A lone tryptophan sits on a helix of this target, a DUF1843 domain-containing protein from a Hyphomicrobiales bacterium. The binder is a nanobody, and both chains are numbered sequentially. All structures and binding outcomes here are computational estimates, and none has been measured.

Target: MPRAFDPETVKIIALAYDSAWHEIEAASAKPMSPAQRTKASAELTKHLLAAVEGGERDPDKLRLIALESMKTK

Starting nanobody: QVQLQESGGGSVQAGGSLKLSCAASGRTSGIRGMGWFRQAPGQDREFVATIFSYGMKLYADSVKGRFTISRDNAKNTGYLQMNSLKPEDTAVYYCAAIVTEEGDREDIEIYWGQGTQVTVSS

The predicted pose of the binder on its target:
């Protein structure tokens, strides 16, 4: 299915991503390497977009869904 | 509170390349992302690409692999490199800046450029 985002959805993604990433960095006991950052960012993006495509539009819920998904194996 | 100056549009033959620029001025400290939407006559504004804070990039499926978005943070300028252009890419391209209000992280707005015409002839 083609990926199509209206401007409101782009705003919601920006909010959710920024706050989730901030939490990931704040919780890290060790600084991530550039490769680790790239991988973690790609995983966060994947989970966020899956939730958005599933219909979730609340930025706080999106943040929580994405963070929980990154904690699972 | 944020002004956007777009440049780089024009006409090109199919298969050609163009590079769009979008320079932000004003209250740029709140910019969380920059990107492009496009609008062909008789259609709604369509998402093209966005680059967010910390480097996350999103592309519409129709442009993935052909367009590359980037940002020069020191210049508060976003760039859209458009390669392998097709007649279907013909549209007015609007730069968008995703901005939060200082002191209210949930108050987010999109500021739009005036648009630049891209025309791809077969």
């Amino acid at each position: 299915m083609p990926r199509a985002f209206d401007p409101e959805t782009v705003k919601i993604i920006a909010l959710a991503y920024d706050s989730a990433w901030h939490e990931i960095e704040a919780a890290s006991a060790k600084p991530m390497s550039p490769a680790q950052r790239t991988k973690a960012s790609a995983e966060l993006t994947k989970h966020l977009l899956a939730a958005v495509e599933g219909g979730e539009r609340d930025p706080d819920k999106l943040r929580l869904i994405a963070l929980e998904s990154m904690k699972t194996k | 509170q944020v002004q956007l100056q777009e440049s780089g549009g024009g006409s090109v033959q199919a298969g050609g390349s163009l590079k769009l620029s979008c320079a932000a001025s004003g209250r740029t400290s709140g910019i969380r992302g920059m990107g492009w939407f496009r609008q062909a006559p008789g259609q709604d504004r369509e998402f093209v690409a966005t680059i967010f804070s910390y480097g996350m990039k999103l592309y519409a499926d129709s442009v993935k692999g052909r367009f590359t978005i980037s940002r020069d943070n020191a210049k508060n300028t976003g760039y859209l490199q458009m390669n392998s252009l097709k007649p279907e890419d013909t549209a007015v391209y609007y730069c968008a800046a995703i901005v939060t209000e200082e002191g209210d992280r949930e108050d987010i707005e999109i500021y739009w450029g005036q648009g630049t015409q891209v025309t791809v002839s077969s």

The nanobody begins with its framework against the target's N-terminal stretch, CDR3 beside K11 and L15, and CDR2 reaching that tryptophan, W21. Each candidate makes swaps in the nanobody and is compared with the working design, the best so far.

What does R32→I in CDR1 do to affinity?

Prediction: It raises it, and this becomes the working design. Arginine's salt bridge to the target's D18 gives way to isoleucine packing against A14 and D18. The binder's S53 now hydrogen-bonds to D18, while its F52 and Y54 engage Y17. A compact side chain may let CDR2 settle closer.

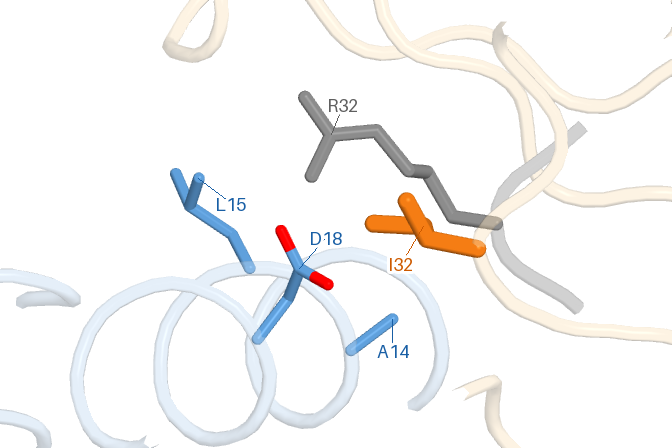
R32→I near the target's A14, L15 and D18, with the old side chain gray, the new one orange and target residues blue. These views use one predicted model apiece and draw its polar contacts as dashes; the text goes by what most predictions agree on, which may be fewer bonds.

How do I32→S, Y54→L in CDR2, and I108→E and E109→F in CDR3 change binding?

Prediction: They erode it severely. No reliable pose emerges. The swaps remove isoleucines that cover the target's A14 and L15, and a tyrosine spanning Y17 to E25. Lost hydrophobic packing is a plausible cause, but no swap is tested alone.

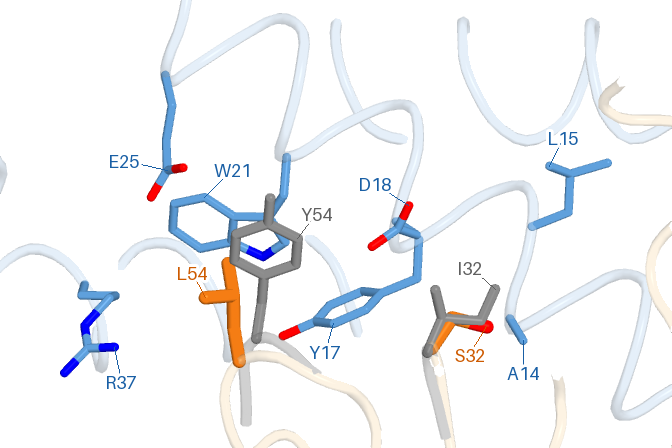
Y54→L and I32→S, laid onto the earlier pose, near the target's A14, Y17, D18 and W21.

How does E106→Y in CDR3 compare with the working design?

Prediction: Binding is likely comparable, so the swap is dropped. Glutamate lies near the target's similarly charged D60, whereas tyrosine hydrogen-bonds to it and touches L15. The binder's D61 loses hold of R3, however, perhaps offsetting the gain.

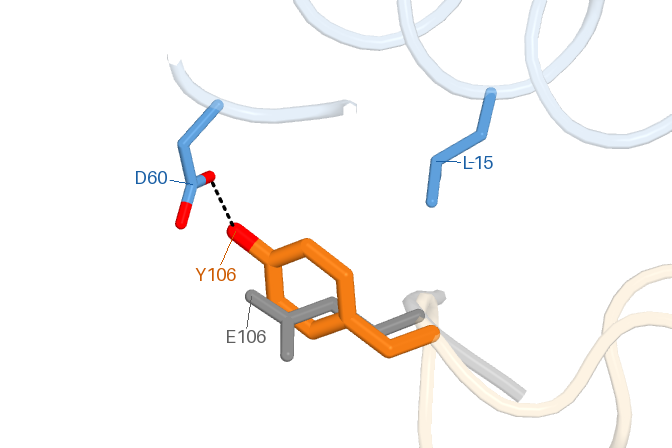
E106→Y beside the target's L15 and D60.

What effect should I32→V have on binding?

Prediction: Essentially none, and isoleucine stays. The shorter valine keeps contact with the target's D18 but gives up A14, while the binder's L58 picks up F5. Either branched hydrophobic side chain seems to serve here.

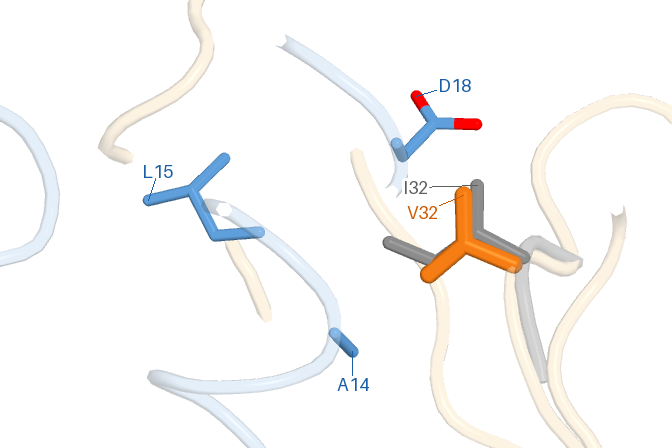
I32→V near the target's A14, L15 and D18.

How does T50→I in CDR2 affect recognition of the target?

Prediction: Recognition looks much the same, and threonine stays. Isoleucine presses against the target's V10, which threonine only grazes. But the binder's F52 loses V10 and its I110 loses P7, suggesting that the extra bulk merely redistributes the packing.

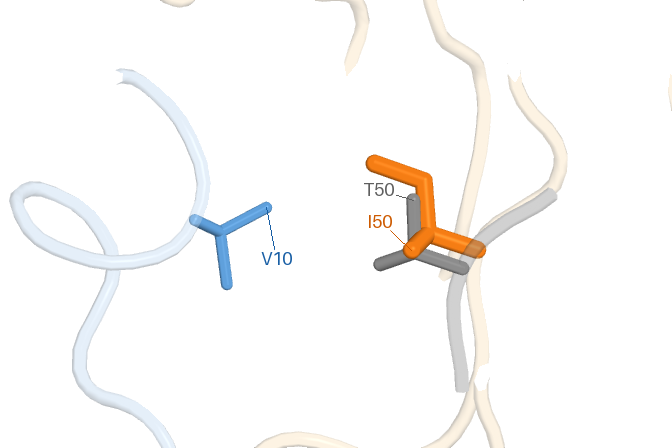
T50→I beside the target's V10.

What do I32→W, Y54→H, G55→Y and E109→D do to affinity?

Prediction: They lower it sharply. The model cannot place this candidate with confidence. Tryptophan may crowd the space by the target's A14, and histidine may not reproduce tyrosine's broad contact around W21. The binder's G55 and E109 contribute little contact beforehand, and the cause remains unresolved.

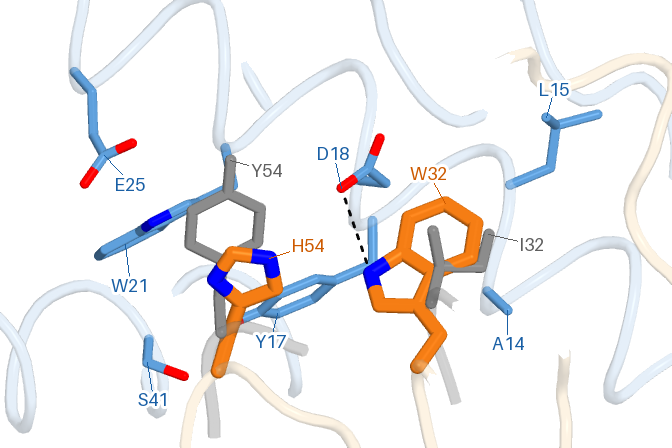
Y54→H and I32→W near the target's A14, D18 and W21.

How does binding change with I32→F and the CDR2 swaps G55→S, M56→S and Y59→N?

Prediction: It weakens drastically. Again there is no dependable pose. Serine is probably too small to replace methionine against the target's Y17 and T45, and a ring at binder position 32 may fit poorly, though these effects cannot be separated.

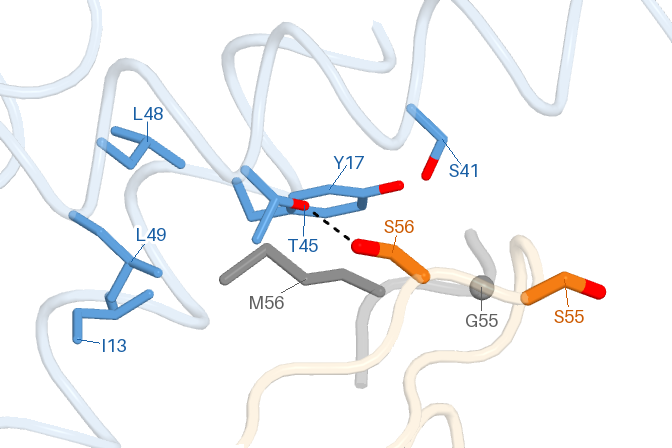
M56→S and G55→S near the target's Y17, S41 and T45.

How does a candidate with F52→Y, Y54→E, Y59→F and the CDR3 swap R105→F compare?

Prediction: Binding is likely impaired, so it is set aside. The binder's E54 forms a salt bridge with the target's R37, but sits near the negative E25 and gives up Y17, D18 and H22. F105 trades a salt bridge to D18 for contact with L15. Y52 hydrogen-bonds to the V10 backbone but leaves Y17, and F59 makes no lasting contact. Together, the losses apparently outweigh the gains.

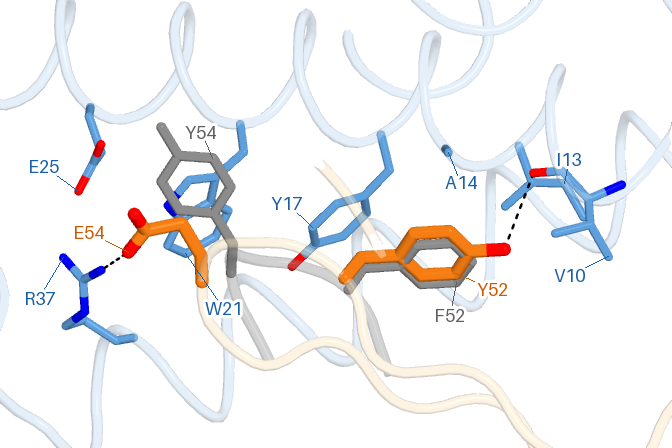
Y54→E and F52→Y near the target's V10, A14, W21, E25 and R37.

What effect should S53→N and Y54→G in CDR2, with I108→L and I110→V in CDR3, have?

Prediction: They should greatly diminish binding. Binder positions 53 and 54 both disengage, surrendering a hydrogen bond to the target's D18 and the packing around W21. L108 keeps L15 but loses K11, and V110 keeps K11 but loses P7. The grip seems to loosen in both loops.

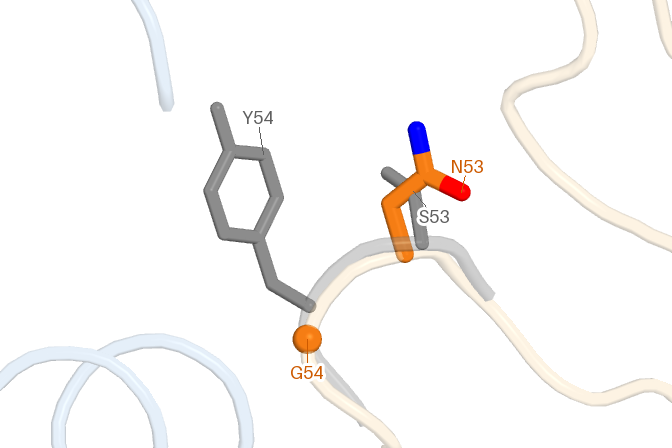
Y54→G and S53→N, with the old binder laid onto the new pose and no target residue close enough to draw.

How do G55→Y, M56→F, I108→L and I110→L affect recognition?

Prediction: Recognition improves, and all four enter the working design. Where glycine scarcely touches the target, Y55 lies against R37, T38 and S41, its backbone hydrogen-bonding to S41. F56 keeps methionine's packing with Y17 and T45 and adds I13 and L49. The leucines preserve the isoleucines' contacts, while the binder's S53 switches from D18 to Y17 and its Y54 leaves Y17.

The new rings plausibly help by covering more of two target helices, though neither is isolated. G55→Y and I108→L each appear in an earlier, much weaker candidate, so context matters.

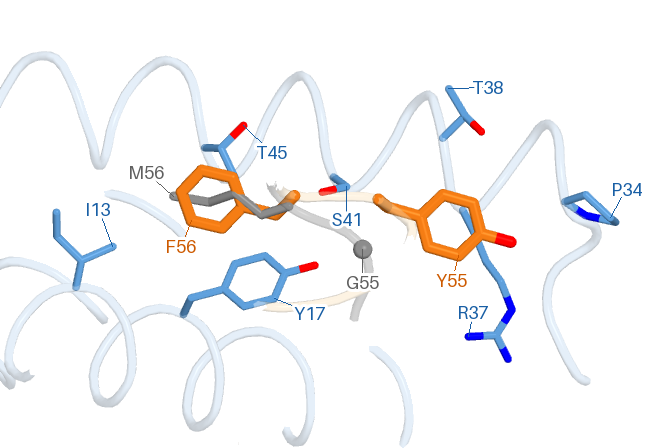
M56→F and G55→Y among the target's I13, Y17, R37, T38, S41 and T45.

What does F56→W do to affinity?

Prediction: It lowers it steeply. Tryptophan adds contact with the target's A14 and a hydrogen bond to T45, but loses L49. The binder's F37, T50 and F52 also lose contacts, suggesting that the larger ring pushes its neighbours out of place.

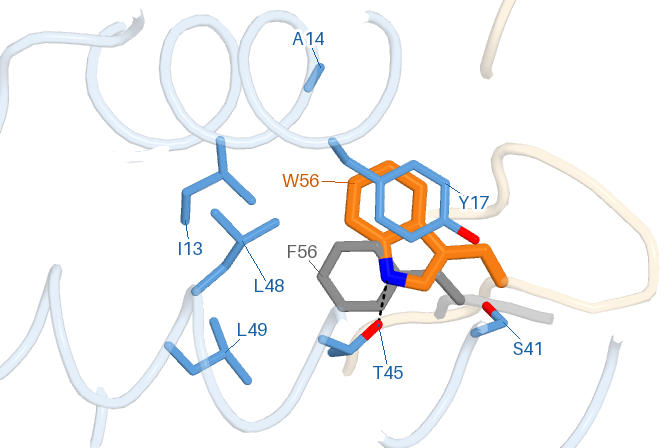
F56→W among the target's I13, A14, Y17, T45 and L49.

How do I32→T, F52→L, Y55→W and F56→Y change binding?

Prediction: They erode it heavily. No convincing pose is found. The swaps alter the binder's packing against the target's A14, Y17 and T38 all at once. Tyrosine's hydroxyl may be unwelcome near I13 and L49, but its share of the loss is unknown.

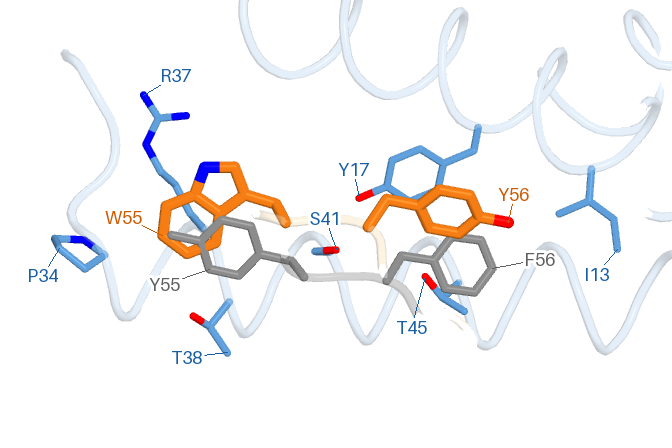
Y55→W and F56→Y near the target's I13, Y17, R37, T38 and T45.

How does Y55→F compare with the working design?

Prediction: Binding is likely impaired, and tyrosine stays. Phenylalanine keeps the target's T38 and gains A42, but loses R37 and S41, including the backbone hydrogen bond. That bond does not use the hydroxyl, so the hydroxyl may instead help position the ring along this polar patch.

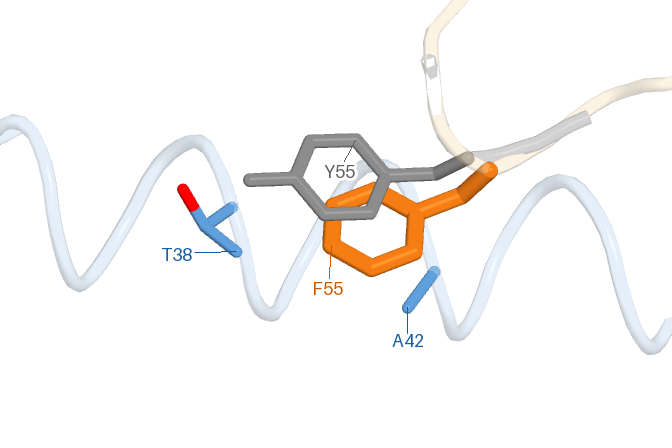
Y55→F beside the target's T38 and A42, with the old binder laid onto the new pose.

What effect should I32→M, Y55→M, F56→H and R105→N have?

Prediction: They should cut binding sharply. The pose is too uncertain to read new contacts. The candidate gives up the ring against the target's R37, puts a polar ring where phenylalanine meets L49, and removes the charge paired with D18. Any of these could contribute.

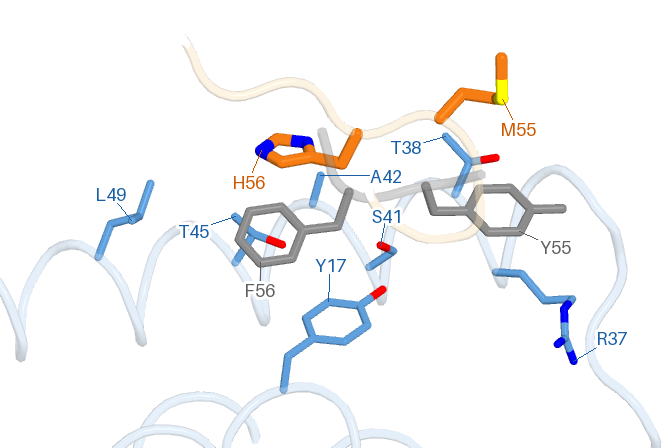
F56→H and Y55→M near the target's Y17, R37, S41, T45 and L49.

How does K57→R in CDR2 affect recognition?

Prediction: Recognition improves, and the working design takes the swap. Neither lysine nor arginine touches the target consistently, so the contacts do not explain the gain.

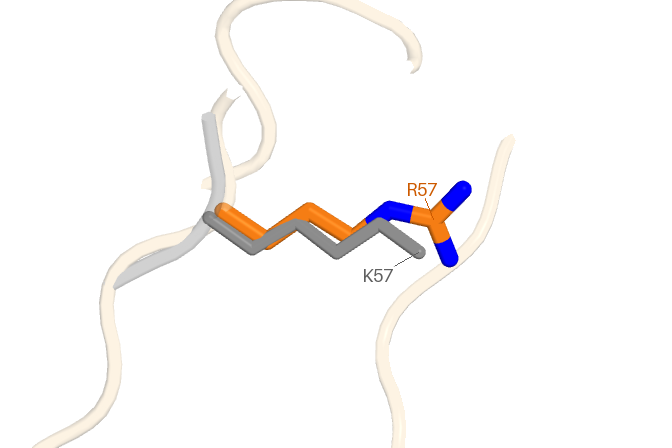
K57→R, with no target residue close enough to draw.

What does L58→V in CDR2 do to affinity?

Prediction: It lowers it, so leucine stays. Valine still meets the target's R3, F5 and L49. Elsewhere the binder's T50 loses V10, while I98 gains it and F56 gains L48. A shorter side chain may fill the space less snugly, but the contacts give no clear reason.

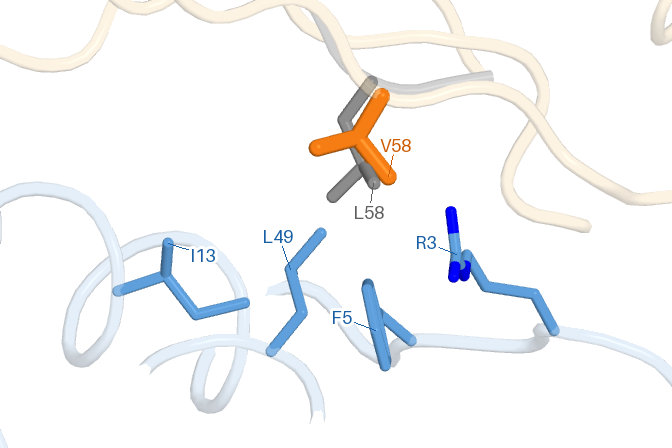
L58→V near the target's R3, F5, I13 and L49.

How does F56→I change binding?

Prediction: It weakens it greatly, so phenylalanine stays. Isoleucine keeps the target's Y17 and T45 and adds S41, but misses I13 and L49. The binder's S53 and Y55 also lose their hydrogen bonds to Y17 and S41. Hydrophobicity alone seems insufficient without phenylalanine's reach and flat shape.

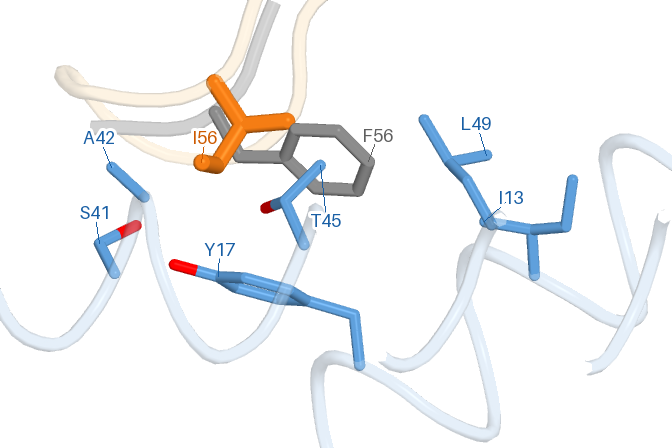
F56→I among the target's I13, Y17, S41, T45 and L49.

The best design overall carries R32→I, G55→Y, M56→F, K57→R, I108→L and I110→L. It is predicted to bind far better than the starting nanobody, with moderate confidence in the modelled interface.

Final nanobody: QVQLQESGGGSVQAGGSLKLSCAASGRTSGIIGMGWFRQAPGQDREFVATIFSYYFRLYADSVKGRFTISRDNAKNTGYLQMNSLKPEDTAVYYCAAIVTEEGDREDLELYWGQGTQVTVSS

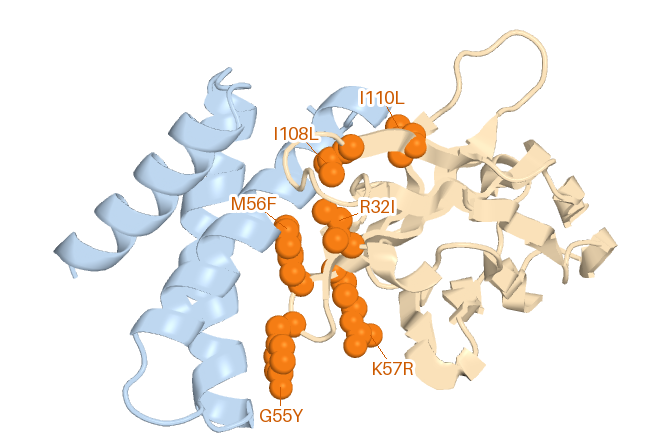
The final complex, with the target pale blue, the binder pale orange and side chains that differ from the start as orange spheres.

For this target, the predictions favor closely fitted hydrophobic packing, centred on CDR2. They prefer phenylalanine at binder position 56, reaching the target's I13, Y17, T45 and L49, tyrosine at 55 along R37, T38 and S41, and leucine at 58 by F5. Position 32 suits isoleucine or valine near D18, and arginine is preferred at 57 for reasons that remain unclear.

In the model, the binder's F52 covers the helix face from V10 to Y17, its L108 and L110 cover P7, K11 and L15, and its R105 pairs with D18. Framework residues F37, F47 and W112 hold the target's N-terminal stretch.

The predictions argue against tryptophan or isoleucine at binder position 56, removing the hydroxyl at 55, and shortening 58. Replacing Y54 also warrants caution, although it is only tried alongside other swaps. An added hydrogen bond or salt bridge offers no predicted benefit in these candidates when existing packing is lost with it.